The target was the mitotic spindle checkpoint protein MAD2 from Mesangiospermae.

Target sequence: MDLPRQASFPLPIPYLLPSISPSQTSHYAHQIKSFSFFFSSQSFPIVLIKSIQPLTFFSLLEIRHRTKGMAARTVAKDIITLRGSAAIVSEFFGYAANSILYNRGVYPEESFVKVKKYGLPMLLTEDEGVKSFIANLTAQISEWLEAGKLQRVVLVIMSKATSEVLERWNFSIETDGEVVEKGVSREKSDKEIMREIQAIMRQIASSITYLPCLDEPCVFDVLAYTDTDVAVPFTWIESDPKLIANPQMVKLHSFDTKIHKVDTLVSYKNDEWDEQ

Starting minibinder sequence: KLTEEEKEKLRARAPNLYDLLSPYFHGGILRFPNLALFFGDDDDEDDEEKIEKFKKWRKEENEKARKKREENKDEMEEKFKEMMEILEILEEN

In silico complex, binder last:
Amino acid sequence: MDLPRQASFPLPIPYLLPSISPSQTSHYAHQIKSFSFFFSSQSFPIVLIKSIQPLTFFSLLEIRHRTKGMAARTVAKDIITLRGSAAIVSEFFGYAANSILYNRGVYPEESFVKVKKYGLPMLLTEDEGVKSFIANLTAQISEWLEAGKLQRVVLVIMSKATSEVLERWNFSIETDGEVVEKGVSREKSDKEIMREIQAIMRQIASSITYLPCLDEPCVFDVLAYTDTDVAVPFTWIESDPKLIANPQMVKLHSFDTKIHKVDTLVSYKNDEWDEQ
Amino acid sequence: KLTEEEKEKLRARAPNLYDLLSPYFHGGILRFPNLALFFGDDDDEDDEEKIEKFKKWRKEENEKARKKREENKDEMEEKFKEMMEILEILEEN
């Protein structure tokens, strides 16, 4: 299938990908890690809110996920530690970011390669700059997950021309406080976790069925919502929440490692309601 | 200003609205920028100059984010309280 997905546009040039060669990107990623080691800063709590009109719709809810728990009848001893769960969740974000960027047309389809993950054909970027960005992002996210300090990850898609926020992919994280405090483990089969993640990846891949077409070049940002007492890494900055005025919302499937539960909510601009 | 009880009521009764409003009363929001704009190899600046440029830019961006946060804080708190009052009236009826 060589046909482009919905919202195929001329190559969007995200602000995150300047003209960096693959070899420079690899060297640059190493240098970033070195700089991050030398610099740290204190964080502040930050919230920026625009006026929001009352919502007149509920977002569409997930429909076909009620069978997630049925595979538990085949329980094998699958012990999940805090570190193991952080690895599962951070890996999920890496593949989810790639899939969103591909399926929403933020990057050209020819810049991705297919791999097999979660029992599915998944898309991974070949752009070394984007690969390095995602690798550094997920490494930091894994550290916050292991500390129990990460509350949300939001991938924001914006108009390249106007910087208007068009779409938000919100991943809310509930963390088992007893696991963080006491270091206990939990039990859930790898197969059941993979099946739950697979359902989300299928929803991302079918986004044309519930999201409007993005008719313009777009760029993206990633936001992390942390506890207020985390030290802000040198390479991270403070942000406003980048909200959409009068959004429509779609809730997707969740996955749960028994240590971290990840809920997915997609918000997008609804032009029909703005005109009323 | 918002109590944990109020947040829990909103989460339970209007989860989509909670998700929309929760960035307003959440703590730290951080963004990971494109570092290649500051630390590319095709430039004759030394590492100390690159780091100082990044620090200055980071300070400016942090100030912008803080300013945006303050511009709407009181208005959003008032809207949230009004919506919570409406939800409590509906619950009583």
């Amino acid at each position: 299938m060589d046909l482009p997905r919905q919202a195929s546009f001329p190559l969007p040039i995200p602000y995150l990908l300047p003209s960096i060669s693959p070899s420079q990107t690899s060297h640059y990623a190493h240098q970033i890690k070195s700089f991050s080691f030398f610099f740290s800063s204190q964080s502040f709590p930050i919230v920026l809110i625009k006026s929001i009109q009352p919502l007149t719709f509920f977002s569409l809810l997930e429909i076909r996920h009620r069978t997630k728990g049925m595979a538990a009848r085949t329980v094998a001893k699958d012990i999940i530690t805090l570190r193991g769960s952080a690895a599962i969740v951070s890996e999920f974000f890496g593949y989810a970011a790639n899939s969103i960027l591909y399926n929403r047309g933020v990057y050209p389809e020819e810049s991705f390669v297919k791999v097999k993950k979660y029992g599915l054909p998944m898309l991974l970027t070949e752009d070394e700059g984007v690969k390095s960005f995602i690798a550094n992002l997920t490494a930091q996210i894994s550290e916050w997950l292991e500390a129990g300090k990460l509350q949300r990850v939001v991938l924001v898609i914006m108009s390249k021309a106007t910087s208007e926020v068009l779409e938000r992919w919100n991943f809310s994280i509930e963390t088992d406080g007893e696991v963080v405090e006491k270091g206990v483990s939990r039990e859930k089969s790898d197969k059941e976790i993979m099946r739950e993640i697979q359902a989300i990846m299928r929803q991302i891949a079918s986004s044309i069925t519930y999201l409007p077409c993005l008719d313009e070049p777009c760029v993206f940002d990633v936001l992390a919502y942390t506890d207020t007492d985390v030290a802000v890494p040198f390479t991270w900055i403070e942000s406003d929440p980048k909200l959409i005025a009068n959004p429509q919302m779609v809730k997707l499937h969740s996955f749960d490692t028994k240590i971290h539960k990840v809920d997915t909510l997609v918000s997008y601009k609804n032009d029909e309601w703005d005109e009323q | 200003k918002l109590t944990e009880e109020e947040k829990e009521k909103l989460r339970a009764r209007a989860p989509n609205l909670y998700d929309l409003l929760s960035p307003y009363f959440h703590g730290g929001i951080l963004r990971f920028p494109n570092l290649a704009l500051f630390f590319g190899d095709d430039d004759d600046e030394d590492d100390e100059e690159k780091i100082e440029k990044f620090k200055k830019w980071r300070k400016e961006e942090n100030e912008k984010a803080r300013k945006k946060r303050e511009e709407n804080k009181d208005e959003m708190e008032e809207k949230f309280k009004e919506m919570m009052e409406i939800l409590e009236i509906l619950e009583e009826n």

All structures and outcomes here were predicted by computation, and none has been tested experimentally.

## Round 1: positions 20, 22, 31 and 37

Against the starting sequence, mutating leucine 20 to phenylalanine, serine 22 to glutamate, arginine 31 to tryptophan and leucine 37 to tryptophan was predicted to leave a far poorer binder. The variant could not be placed reliably on MAD2. Originally, binder Arg31 had formed a salt bridge with target Asp221, Ser22 had hydrogen-bonded to target Arg152, and Leu20 had rested against target Pro247 and Met249. Losing the bridge while adding bulk may have spoiled the fit, but no mutation could be blamed individually. The starting design remained the parent sequence.

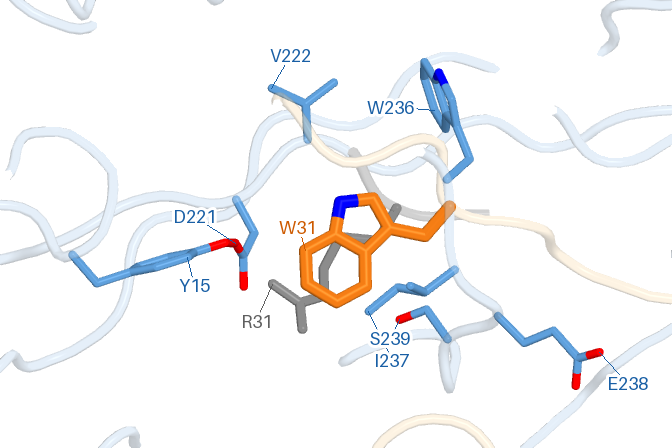
Arginine 31 (gray) to tryptophan (orange), overlaid on the earlier pose, with target residues including Asp221 and Ile237 in blue. These views use one predicted model apiece and draw its polar contacts as dashes; some don't hold up in repeat predictions, and the text doesn't count them.

## Round 2: positions 12, 26, 28 and 32

Alanine 12 to glycine, histidine 26 to phenylalanine, glycine 28 to leucine and phenylalanine 32 to methionine together amounted to a predicted upgrade to binding. On the binder's strand, Leu28 kept the backbone hydrogen bond to target Thr226 and added a contact with Thr228. In the following loop, Met32 stayed against target Phe133, Asn136 and Trp236, exchanging Thr235 for Leu137. Binder Phe26 held target Gln151 only through its own backbone, and Gly12 made no lasting contact. New hydrophobic packing may have helped, although the pose also moved. All four were carried forward.

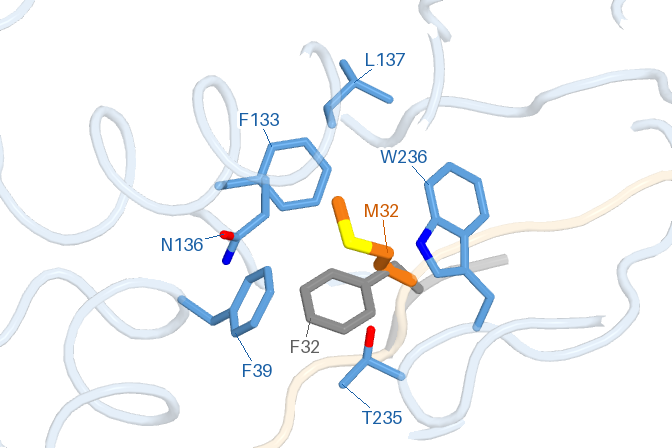
Phenylalanine 32 to methionine, with target Phe133, Asn136, Leu137 and Trp236.

## Round 3: position 65

With alanine 65 mutated to glutamine, predicted affinity improved over the parent sequence. From the binder's third helix, alanine had reached only target Glu238. Glutamine lay along Glu238, Ser239 and Asp240 and hydrogen-bonded to the Asp240 backbone, while binder Arg66 gained a salt bridge to Glu238. A longer side chain apparently covered this target loop better, and it was kept.

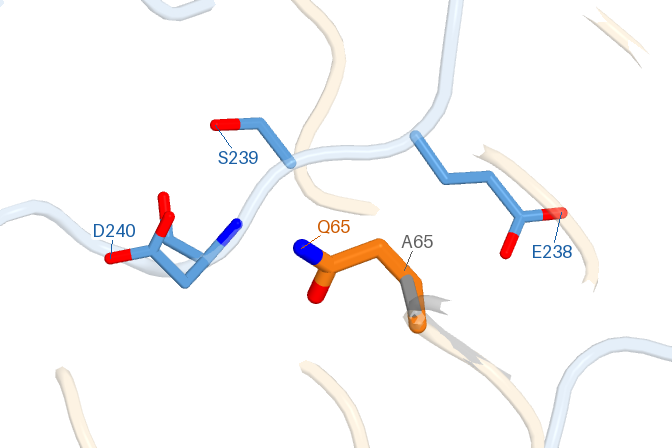
Alanine 65 to glutamine, with target Glu238, Ser239 and Asp240.

## Round 4: position 32

Methionine 32 was changed to histidine, and the computed outcome was a decline in binding. Histidine retained target Phe133, Leu137 and Trp236, lost Asn136, and made hydrogen bonds to the backbone of Phe133 and Val222. Those bonds probably did not repay the cost of putting a polar ring in a largely hydrophobic pocket. Methionine stayed.

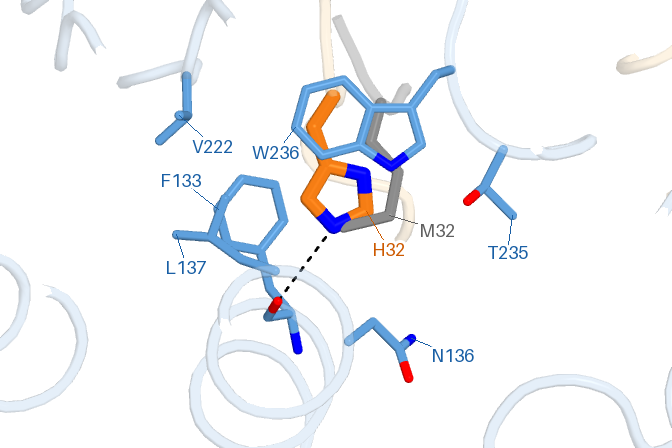
Methionine 32 to histidine, with target Phe133, Leu137, Val222 and Trp236.

## Round 5: positions 25 and 58

Against the parent sequence, phenylalanine 25 to leucine with arginine 58 to glutamate was predicted to give a much poorer binder. Arg58, in the binder's third helix, had hydrogen-bonded to the backbone of target Phe234 and Trp236. Glutamate, which cannot donate to backbone carbonyls, kept only the contact with target Ile237. Neither residue at position 25 touched the target consistently, so the arginine seemed the likelier loss, though it was not tested alone. Both mutations were dropped.

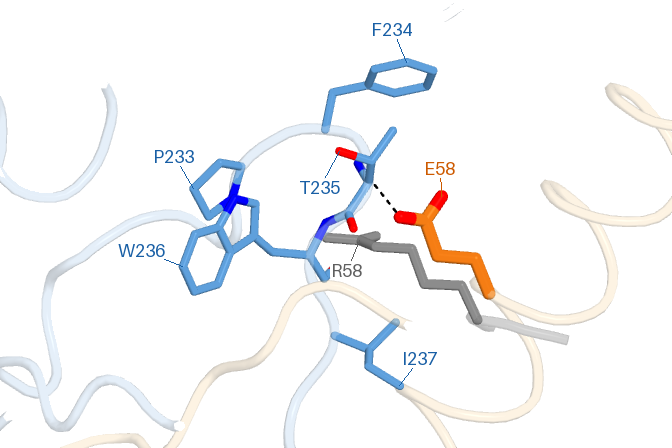
Arginine 58 to glutamate, with target Phe234, Trp236 and Ile237.

## Round 6: positions 30, 62, 77 and 80

Leucine 30 to arginine, asparagine 62 to leucine, glutamate 77 to isoleucine and phenylalanine 80 to proline added up to a severe downgrade in predicted binding. No trustworthy complex emerged. Binder Leu30 had nestled among target Trp144, Val232 and Trp236, an unwelcoming place for a charge, and leucine could not reproduce the hydrogen bond from binder Asn62 to the target's Glu238 backbone. Positions 77 and 80 had no stable target contacts, but proline could have disrupted their helix. Any of these might have contributed, and none was kept.

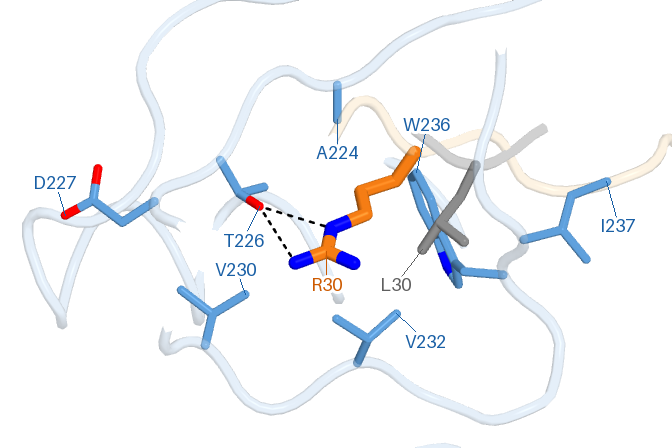
Leucine 30 to arginine, with target Ala224, Val232 and Trp236.

## Round 7: positions 24, 58, 68 and 73

With tyrosine 24 to threonine, arginine 58 to lysine, lysine 68 to glutamate and lysine 73 to asparagine, modelled affinity fell far below that of the parent sequence. Binder Lys58 still hydrogen-bonded to the target backbone, at Pro233, Phe234 and Trp236. Position 68 lost only a glancing contact with target Asp240, and positions 24 and 73 had no persistent partners on MAD2. The pose shifted, but the contacts did not explain so large a drop. The set was discarded.

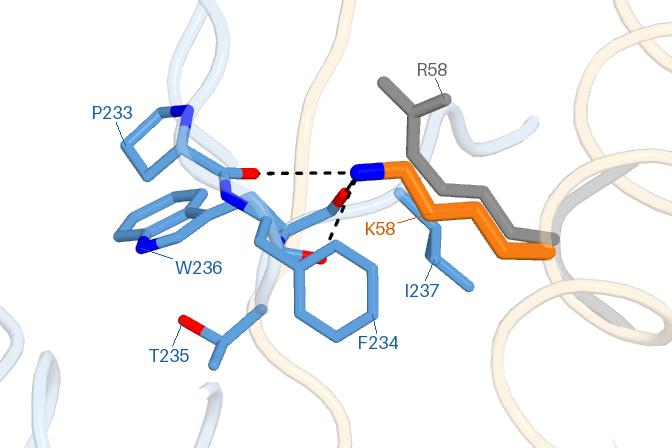
Arginine 58 to lysine, with target Pro233, Phe234 and Trp236.

## Round 8: position 31

Arginine 31 was changed to methionine, and predicted binding declined. Methionine preserved the strand's backbone hydrogen bond to target Ile237 and lay against Asp221 and Leu223, but could not form the salt bridge with Asp221. That charge pair seemed worth more than any relief from repulsion by nearby target Lys242. Arginine was retained.

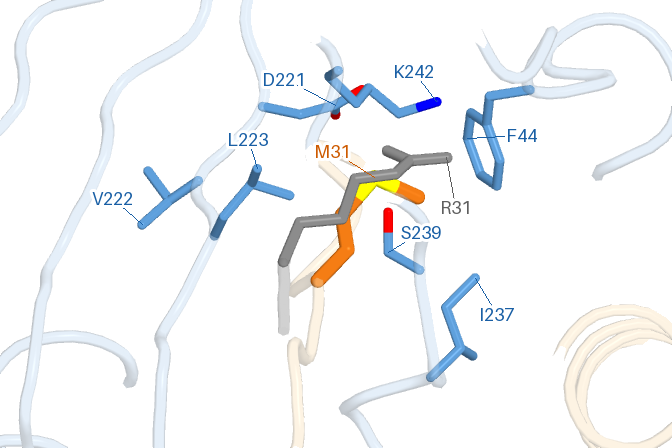
Arginine 31 to methionine, with target Asp221, Leu223, Ile237 and Lys242.

## Round 9: positions 15 and 57

Compared with the parent sequence, proline 15 to methionine with tryptophan 57 to phenylalanine was predicted to make a better binder. In the first helix, Pro15 had touched target Pro247, whereas Met15 met target Met249. As the pose adjusted, binder Glu8 and Lys9 reached target Trp273, and binder Tyr18 reached target Phe35. Phe57 simply kept the tryptophan's contact with target Ile237. Replacing proline may have seated the first helix better, but the two mutations were never separated. Both entered the parent sequence.

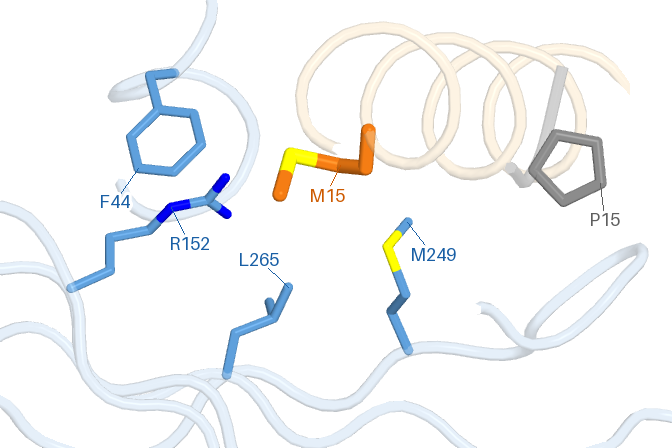
Proline 15 to methionine, with target Met249 and Leu265.

## Round 10: positions 29 and 33

Isoleucine 29 to tyrosine with proline 33 to arginine came out as a large downgrade in computed binding. On the binder's strand, Tyr29 kept target Leu223, Tyr225 and Pro241 and gained a hydrogen bond to Arg152, but gave up packing against Ser239 and Asp240. Binder Arg33 added a backbone hydrogen bond with target Thr235. A poorer fit for the ring, or a looser loop without proline, may have outweighed these bonds. Neither mutation was adopted.

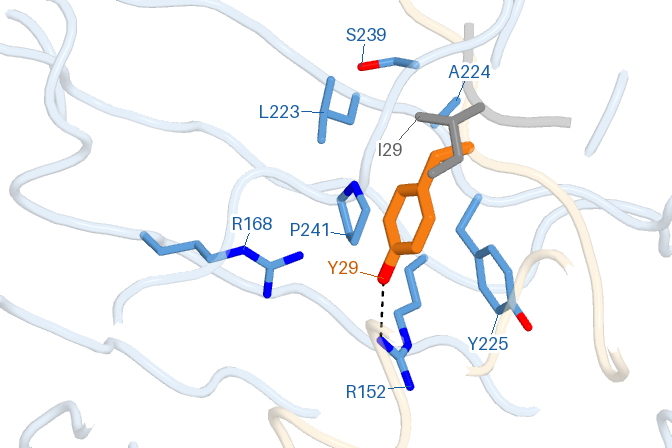
Isoleucine 29 to tyrosine, with target Arg152, Leu223, Tyr225 and Pro241.

## Round 11: position 25

With phenylalanine 25 mutated to tyrosine, predicted affinity stayed near that of the parent sequence. In this parent, the first-helix phenylalanine had leaned on target Leu16, while tyrosine found no regular partner, suggesting that the contact contributed little. Phenylalanine remained.

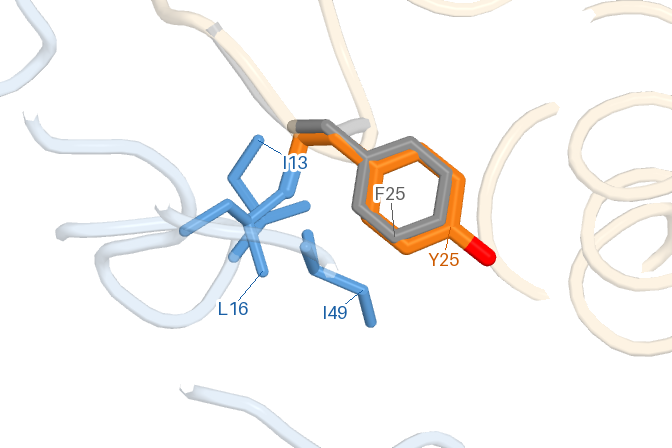
Phenylalanine 25 to tyrosine, with target Ile13, Leu16 and Ile49.

## Round 12: position 65

Glutamine 65 was changed to methionine, with essentially no change in expected binding. Methionine covered target Glu238 and Ser239, as glutamine had, and also Asp240. Glutamine's hydrogen bond had already disappeared in round 9, so reach rather than polarity seemed the best explanation for its earlier advantage over alanine. The parent sequence kept glutamine.

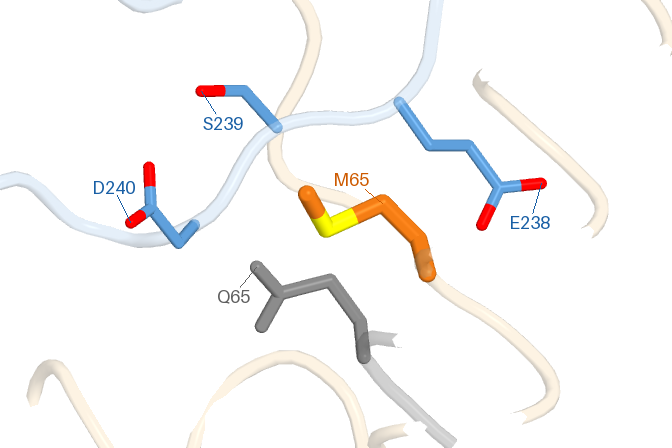
Glutamine 65 to methionine, with target Glu238, Ser239 and Asp240.

## Round 13: positions 26 and 27

Against the parent sequence, phenylalanine 26 to glutamine with glycine 27 to serine was predicted to leave binding about the same. Just before the binder's strand, Gln26 added hydrogen bonds to the backbone of target Ile49 and Ile52. Where glycine had only grazed the target, Ser27 hydrogen-bonded to target Gln151 and touched Tyr225. The new bonds may merely have replaced bonds to water, and the pair was not taken up.

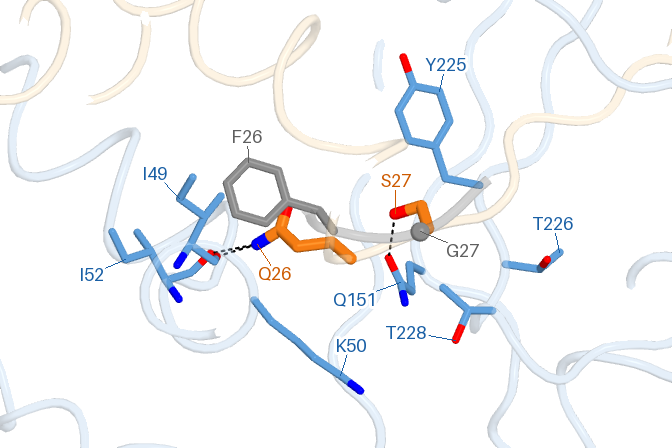
Phenylalanine 26 to glutamine and glycine 27 to serine, with target Ile49, Ile52, Gln151 and Tyr225.

## Round 14: positions 28 and 32

Leucine 28 to proline with methionine 32 to phenylalanine proved roughly neutral for predicted binding. Proline, which lacks an amide hydrogen, lost the backbone bond to target Thr226 and touched Glu238 instead of Thr228. Phe32 kept methionine's partners, adding target Thr235 and a backbone bond with Val222. A loss and a gain may have cancelled, or both may have been small. The parent sequence stood.

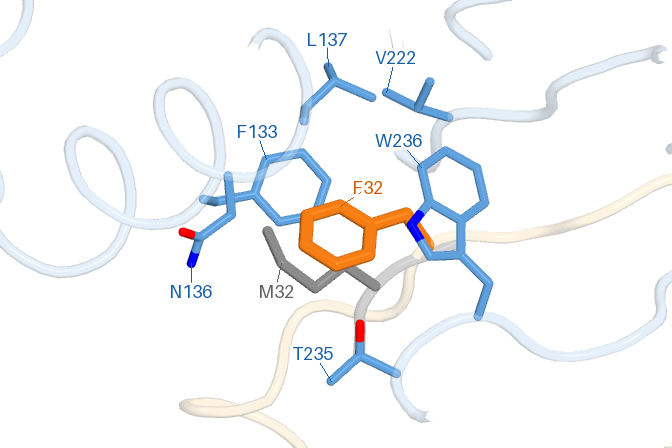
Methionine 32 to phenylalanine, with target Phe133, Leu137, Val222, Thr235 and Trp236.

## What MAD2 wants from a binder

The best design came from round 9, combined the mutations of rounds 2, 3 and 9, and was predicted to bind far better than the start.

Final sequence: KLTEEEKEKLRGRAMNLYDLLSPYFFGLILRMPNLALFFGDDDDEDDEEKIEKFKKFRKEENEKQRKKREENKDEMEEKFKEMMEILEILEEN

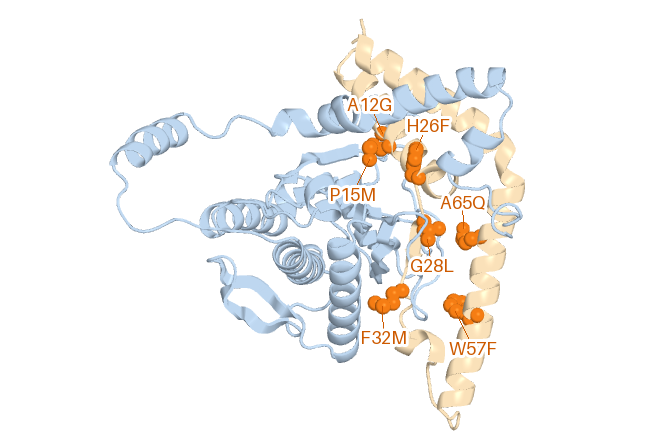
The final complex, with MAD2 pale blue, the binder pale orange and side chains that differ from the start as orange spheres.

The predictions favored a binder strand, residues 28 to 31, hydrogen-bonded to the target backbone at Ala224 and Thr226 and at Ile237 and Ser239. Its preferred side chains were aliphatic at 29 and 30, though neither was varied alone, and arginine at 31 for target Asp221. The pocket around target Phe133 appeared to suit a hydrophobic residue at 32, methionine or perhaps phenylalanine.

In the third helix, the favored design placed Arg58 and Asn62 against the backbone of the target's loop, with a long side chain, polar or not, at 65. In the first helix, it set Met15 against target Met249 and paired Asp19 with target Arg152 and Arg168.

The predictions argued most directly against removing the charge at 31 or putting histidine at 32. Combined mutations also cautioned against a charge at 30, a bulky ring at 29 or 31, replacing Arg58, and proline within the third helix. Extra hydrogen bonds alone were no reliable sign of stronger predicted binding.